# Fitting a nanobody to a PIN domain-containing protein

How can a binder cover an oily patch while satisfying the charges around it? This PIN domain-containing protein from Alphaproteobacteria presents a mostly helical site where nonpolar I25, F29, M68 and V71 sit among charged D30, E34, R67 and D74.

Target: MASKPPVAVYDACVLYPFHLRNVLIQCAFDGLVEARWTDDIHDEWIRNLAANTQALPIERLIATRNRMKAVLPDADVSDYHRLIRNLRLPDLDDRHVLAAAIAGKASLIVTWNLRDFPGKRPCFLRCNQPVSG

Starting nanobody: QVKLEESGGGSVQAGGSLRLSCAASGHIDSNDVFGWFRQVPGKEREGVARILDDFGLIWYADSVRDRFTISQDNAKNTVYLQMNSLKLEDTAIYYCTLSKGAYRDRTGRVAVWGQGTQVTVSS

Folding the sequences together gives this model.
């Protein structure tokens, strides 16, 4: 019997690339990780992808988000906004991700931006990500 | 309200094949996850395979990978388990399952269990 999988917040930057997003969803589907995310995280990768790719209508990206939520119904974190006010981070735009990790009781944040989240590193049992630092 | 009905179990010699079917009745969401568990008497139920076809997601336990294939029919209300190269240790009661979302590894996430179908592999 495998031990309990780690709880990890998926940052917007790892959900932005299509193939990485699919691998991360598969790993959560496999039970290798308990994924967490927020509406702010989804809005960020959707906004950035819509801005960078005119061929992808925002309606399709919103539908993708809704399917991701349905596939992983325990991943949604709410009640984190009040935590943002009390956080001091070098980059103000990263406060919501750390607040999500606290509210969702995550021990990991899966991200390319490790310098903004001290003591956290990407950890993924089926997909190895290059980690600076 | 959802019911799962397995069929296709039976006896087969080692190295043989069987195909299990699971017909679901009632309302099925396109995001529901179908799966198969199995249970050897005296042991805990273990996950065998699961599928969410609309998302292209499939998982297999290591013990059956490359021998078993899970698939979902055009109707989305029927799921199959093709079991090839059967071994004695595959002998078990096989249960079709339906889950809301992907956490089938924890039996507490299974919303519906079928009644089970016996698979017996003999030498």
């Amino acid at each position: 019997m495998a031990s309990k999988p780690p709880v990890a917040v998926y940052d917007a930057c790892v959900l932005y690339p299509f193939h990485l997003r699919n691998v991360l969803i598969q790993c959560a589907f496999d039970g290798l990780v308990e994924a967490r995310w927020t509406d702010d995280i989804h809005d960020e990768w959707i906004r950035n992808l819509a801005a960078n790719t005119q061929a992808l209508p925002i309606e399709r990206l919103i539908a993708t988000r809704n399917r991701m939520k349905a596939v992983l119904p325990d991943a949604d974190v709410s009640d984190y906004h009040r935590l943002i006010r009390n956080l001091r981070l070098p980059d103000l735009d990263d406060r919501h991700v750390l607040a999500a990790a606290i509210a969702g009781k995550a021990s990991l944040i899966v991200t390319w931006n490790l310098r903004d989240f001290p003591g956290k590193r990407p950890c993924f049992l089926r997909c190895n990500q290059p980690v600076s630092g | 309200q959802v019911k799962l009905e397995e069929s296709g179990g039976g006896s087969v010699q080692a190295g043989g094949s069987l195909r299990l079917s699971c017909a679901a009745s009632g309302h099925i969401d396109s995001n529901d996850v179908f799966g198969w568990f199995r249970q050897v008497p005296g042991k805990e139920r273990e996950g065998v395979a699961r599928i969410l076809d609309d998302f292209g997601l499939i998982w297999y336990a290591d013990s059956v990978r490359d021998r078993f294939t899970i698939s979902q029919d055009n109707a989305k209300n029927t799921v199959y388990l093709q079991m090839n190269s059967l071994k004695l240790e595959d002998t078990a009661i096989y249960y079709c399952t339906l889950s809301k979302g992907a956490y089938r590894d924890r039996t507490g996430r299974v919303a519906v269990w079928g009644q089970g179908t016996q698979v017996t592999v003999s030498s």

All structures and binding changes here are computed predictions, unconfirmed by measurement. Numbering is sequential along each chain, and residues belong to the nanobody unless assigned to the target. Each step mutates the parent sequence, the best design so far.

## Step 1: D54E, F55W, I58T

In CDR2, F55 rests against target R67, M68 and V71, while the backbones of D54 and I58 hydrogen-bond to target R67 and Q26, respectively. Is this variant predicted to retain less affinity than the parent sequence?

Result: Yes, it retains less, and no reliable pose emerges. Tryptophan may be too bulky here, though either accompanying mutation could be responsible.

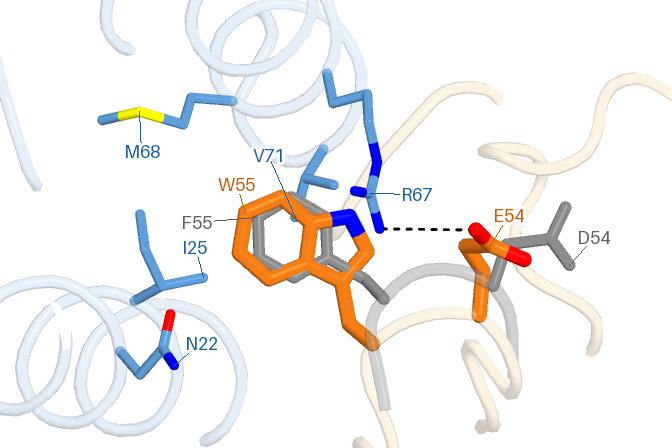
F55W and D54E near target R67, M68 and V71, with old side chains gray, new ones orange and target residues blue. Each close-up shows one of several predicted models, with close polar atoms joined by dashes; only those that persist from model to model count as bonds in the text.

## Step 2: N31T, Y103R

N31 in CDR1 contacts target A70, and Y103 in CDR3 grazes target E34. Is predicted binding tighter, looser or the same?

Result: Looser, with an uncertain pose. Arginine seems a natural partner for the nearby acids, so the loss has no evident explanation.

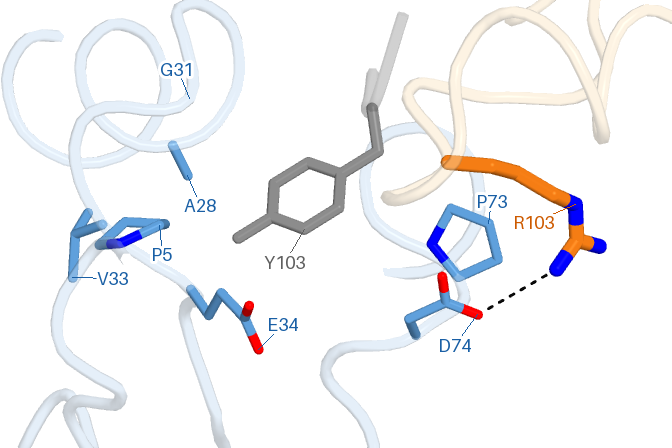
Y103R near target E34, P73 and D74.

## Step 3: L52N, D105S

L52 in CDR2 lies against target F29 and V71; D105 in CDR3 has no lasting contact. Is this variant worth synthesizing for tighter binding?

Result: Probably not; predicted binding looks about unchanged, so the parent stays. N52 only brushes those residues, and S105 remains unengaged. However, D54 gains a salt bridge to target R67 and L57 reaches target V71, perhaps compensating.

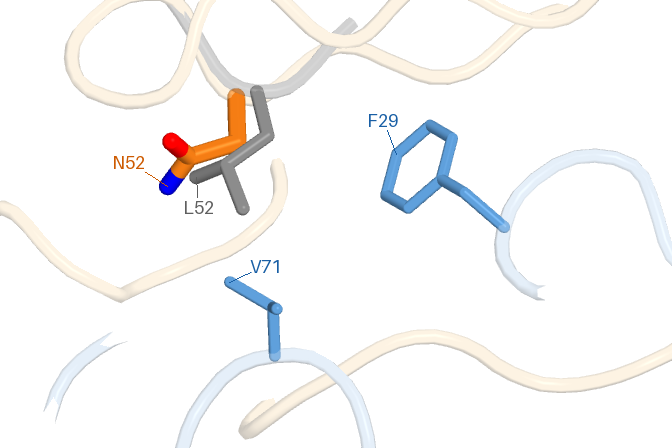
L52N beside target F29 and V71.

## Step 4: I58E, Y103L, R106N

I58 bonds through its backbone to target Q26. Y103 grazes target E34, with which CDR3's R106 forms a salt bridge. Is this variant expected to retain less affinity?

Result: Yes, it retains less, and its placement is unclear. Removing a positive charge and adding a negative one may suit this acid-bearing site poorly.

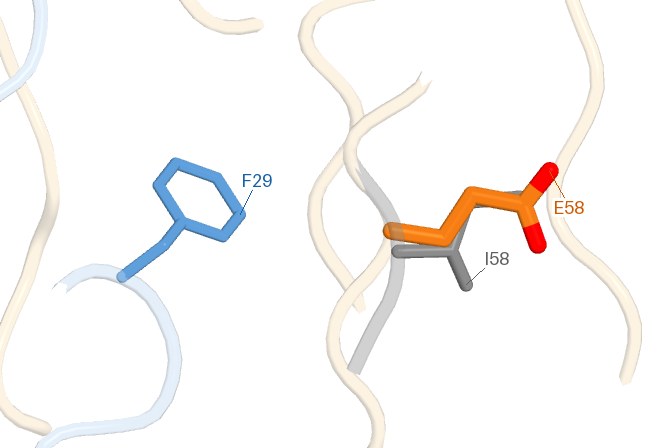
I58E with target F29.

## Step 5: V33I, L52N, Y103R

V33 in CDR1 touches target F29, L52 touches target F29 and V71, and Y103 skims target E34. What is the predicted verdict: tighter, looser or the same?

Result: Tighter, and this becomes the parent sequence. I33 keeps the contact with target F29, and R103 forms a salt bridge with target D74. N52 loosens its contacts, L57 reaches target V71, and D54 loses its backbone bond to target R67. A larger nonpolar side chain and a new charge pair are plausible gains, but Y103R also appeared in step 2's loss, so credit belongs to the combination.

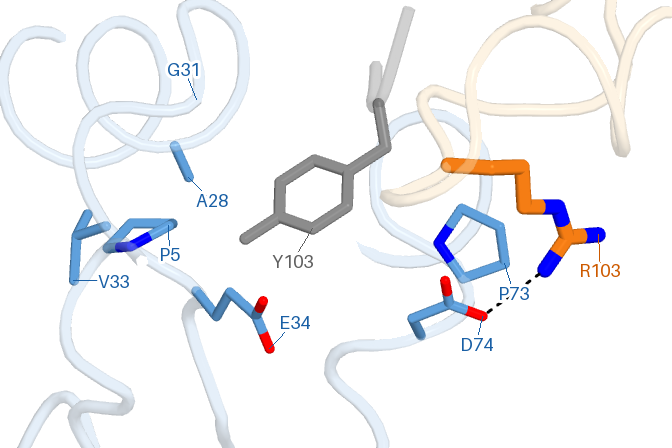
Y103R near target E34, P73 and D74.

## Step 6: K100F, G101V

In CDR3, K100 lightly touches target P73, and G101 skims target A70, V71 and P73. Does this variant merit synthesis for tighter binding?

Result: No, it is predicted to bind far worse, with no dependable pose. Glycine may permit a close approach or backbone bend that valine cannot, although K100F could also contribute.

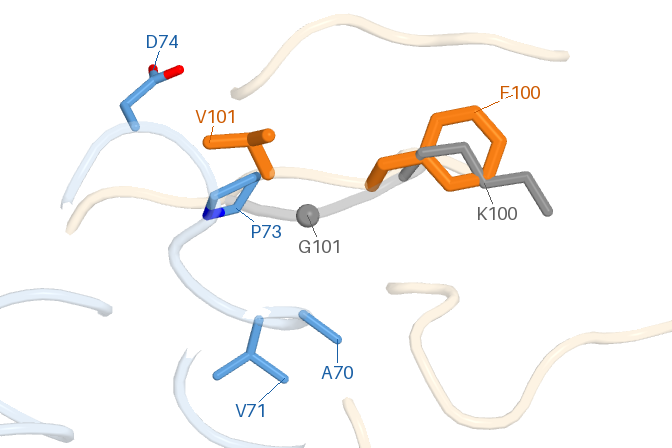
G101V and K100F overlaid on the parent's pose, near target A70, V71 and P73.

## Step 7: I33L, A102M, R104Y

I33 and CDR3's A102 both contact target F29, and A102 makes a backbone-to-backbone hydrogen bond with target V71. R104 lies against target K4 and E34. Is this variant predicted to retain less affinity?

Result: Yes, far less, and the pose is unresolved. Where backbones approach so closely, methionine may not fit, but its effect is not isolated.

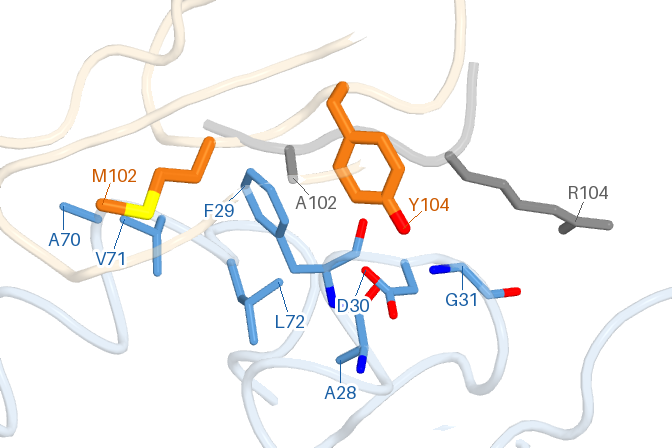
R104Y and A102M overlaid on the parent's pose, with target F29, D30 and V71.

## Step 8: I33L, L57T

I33 meets target F29, while L57 in CDR2 spans target I25, Q26, F29 and V71. Should modelled binding be tighter, looser or the same?

Result: Much looser, without a trustworthy pose. Shorter, more polar threonine probably covers this patch poorly. I33L, shared with step 7, is also suspect because it moves the side chain's branch point.

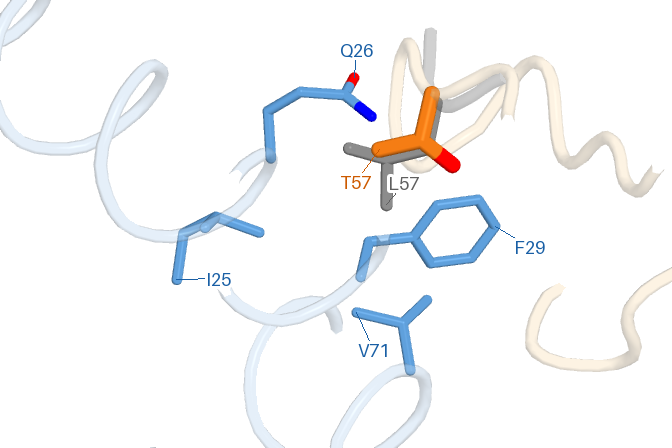
L57T overlaid on the parent's pose, beside target I25, Q26, F29 and V71.

## Step 9: L57S, R104Y

L57 covers the patch around target F29, and R104 contacts target K4 and E34. Is this variant worth making for tighter binding?

Result: No, predicted binding is far worse, and no clear pose forms. Both small polar replacements for L57 accompany large losses, suggesting a need for nonpolar bulk. Yet R104Y also recurs, removing a positive charge near target E34.

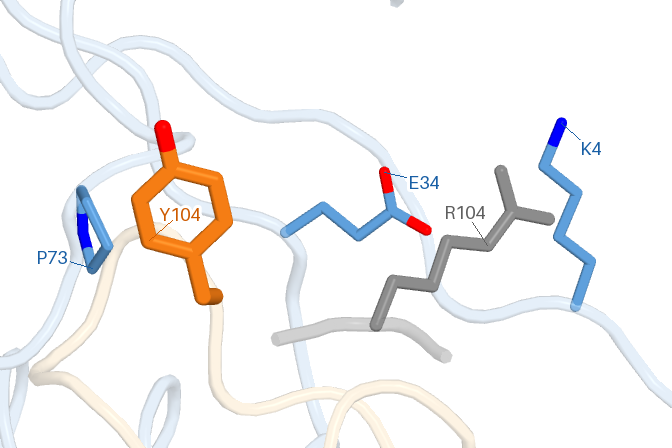
R104Y overlaid on the parent's pose, near target K4, E34 and P73.

## Step 10: N31T, F55L

N31 touches target A70, and F55 now contacts target I25, R67, M68 and V71. Is this variant expected to retain less affinity?

Result: No, it holds more and becomes the parent sequence. T31 reaches target R67 as well as A70. L55 keeps target R67 and V71 but gives up I25 and M68, and L57 leaves target V71. Fit may matter more than coverage here. N31T and Y103R, unfavorable together in step 2, now coexist, suggesting that their surroundings matter.

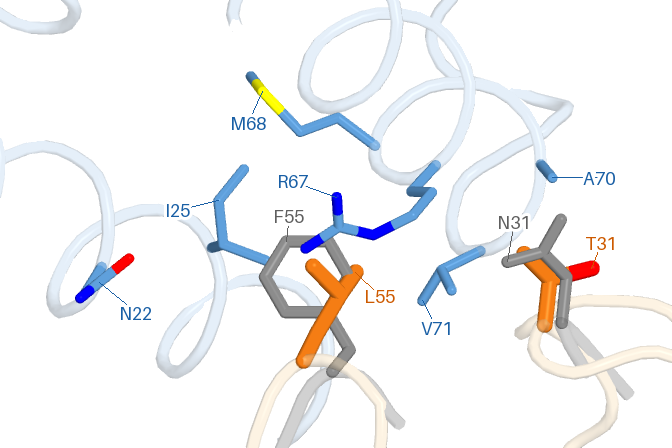
F55L and N31T near target R67, M68, A70 and V71.

## Step 11: L55F, K100D, A102G

L55 rests on target R67 and V71, and K100 brushes target P73. A102 touches target F29 and bonds to target V71's backbone. Is the prediction tighter, looser or the same?

Result: Much looser, with no settled pose. Earlier parents accommodate F55, which casts suspicion on the others: glycine removes the methyl group against target F29, and aspartate may repel target D74.

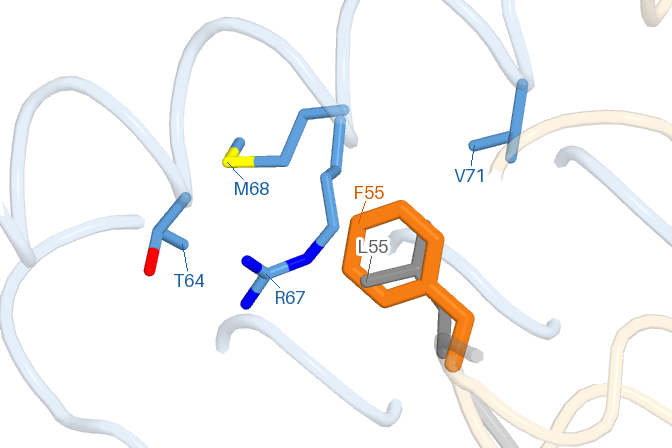
L55F near target R67, M68 and V71.

## Step 12: D54Y, L55K, R103N

D54 now forms a salt bridge with target R67, and L55 contacts target R67 and V71. R103 lies against target P73 and pairs with target D74. Is synthesis worthwhile if the goal is tighter binding?

Result: No, it is predicted to bind far worse, and its position is uncertain. Neither replacement can keep its salt bridge, and lysine at 55 probably puts a positive charge beside target R67.

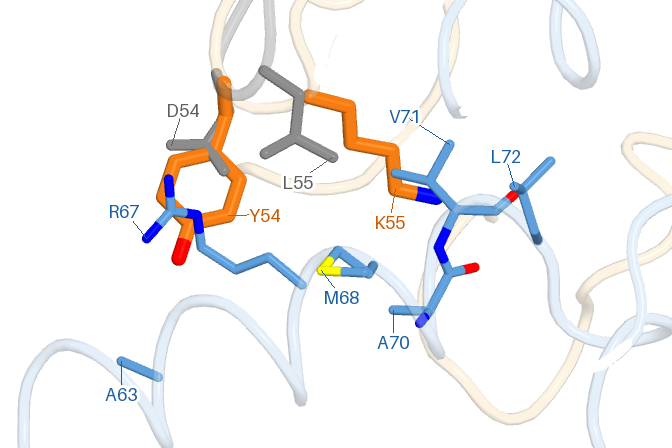
L55K and D54Y overlaid on the parent's pose, near target R67, M68 and V71.

## Step 13: R103Y, R106K

R103 contacts target P73 and D74, while R106 now hydrogen-bonds to target D30's backbone. Is this variant predicted to retain less affinity?

Result: No, it retains about the same, and the parent stays. Neither new residue holds a lasting contact, so these arginine interactions appear dispensable here. That weakens the case for blaming R103N in step 12.

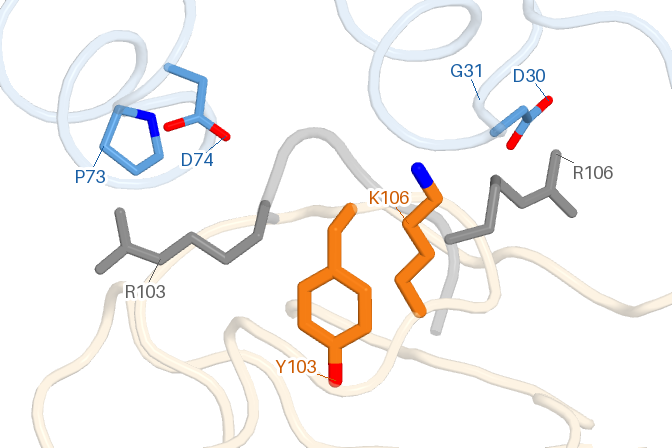
R103Y and R106K near target D30, G31, P73 and D74.

## Step 14: N52K, I58M, G101V

N52 grazes target F29 and V71, I58's backbone bonds to target Q26, and G101 skims target A70, V71 and P73. Is computed binding tighter, looser or the same?

Result: Much looser, with no credible pose. Lysine may bury a charge against nonpolar residues, and G101V again accompanies a large loss.

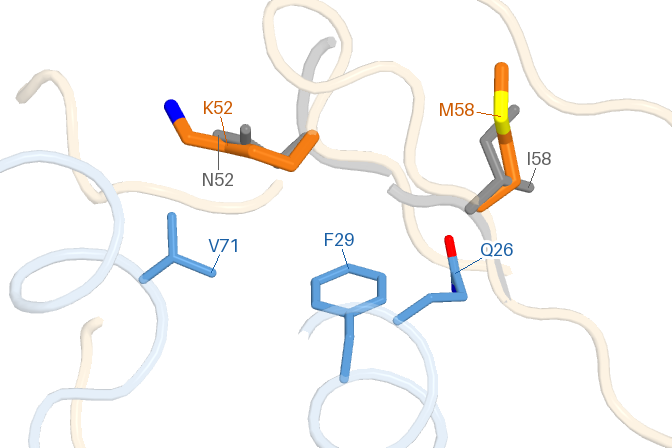
I58M and N52K overlaid on the parent's pose, near target Q26, F29 and V71.

## Step 15: N52Y, G56Q, R103I

N52 brushes target F29 and V71, CDR2's G56 grazes target Q26, and R103 contacts target P73 and D74. Is this variant worth synthesizing for tighter binding?

Result: No, predicted binding is far worse, and the pose is indeterminate. Position 52 accepts leucine and asparagine, so tyrosine, like lysine, may be too long. Replacing G56 could also strain the loop.

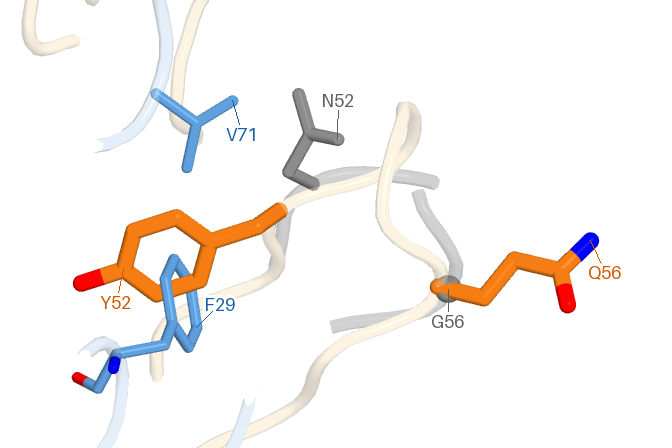
N52Y and G56Q overlaid on the parent's pose, near target F29 and V71.

## Step 16: D29Y, S99A, D105A

D29 in CDR1 and S99 and D105 in CDR3 make no persistent target contacts. Is this variant expected to retain less affinity?

Result: No, it holds more and becomes the parent sequence. The new residues also stay unengaged, but R106 regains its salt bridge with target E34, and R50 hydrogen-bonds to target D30's backbone. Removing negative charges or reshaping the loops may help indirectly.

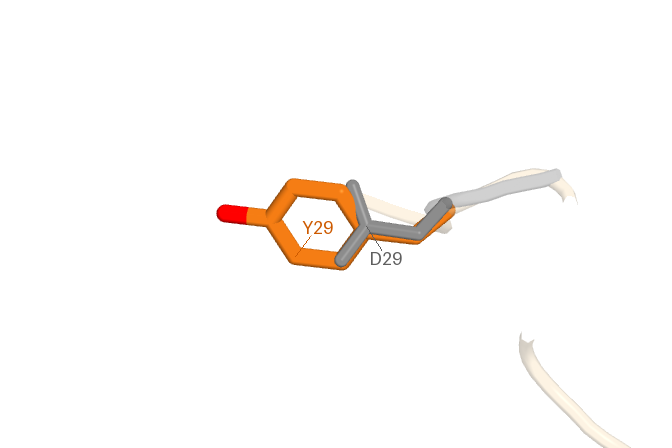
D29Y, with no target residue close enough to draw.

## What this target wants

The best design comes from step 16 and carries D29Y, N31T, V33I, L52N, F55L, S99A, Y103R and D105A. It is predicted to bind far better than the start, with a confidently modelled interface.

Final nanobody: QVKLEESGGGSVQAGGSLRLSCAASGHIYSTDIFGWFRQVPGKEREGVARINDDLGLIWYADSVRDRFTISQDNAKNTVYLQMNSLKLEDTAIYYCTLAKGARRARTGRVAVWGQGTQVTVSS

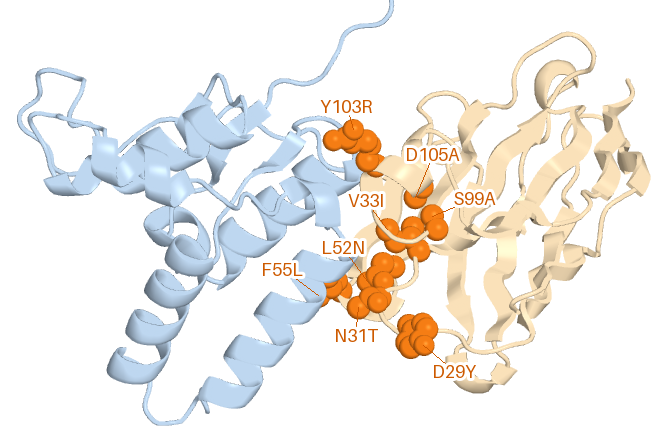
The final complex, with the target pale blue, the nanobody pale orange and side chains that differ from the start as orange spheres.

The predictions favor nonpolar contact around target F29, supplied by I33, L57, W59 and a small A102. They favor T31 and L55 beside target R67, with acidic D54 pairing with its charge. Hydrogen bonds complete the fit: R50 to the backbone of target F29 and D30, I58's backbone to target Q26, and A102's backbone to that of target V71. R103 pairs with target E34 and D74, and R106 with target E34, though step 13 suggests these arginines are replaceable.

The predictions discourage long side chains at 52, small polar ones at 57, lysine at 55, and replacing G101 or A102. Because every step combines mutations, these remain inferences about individual positions.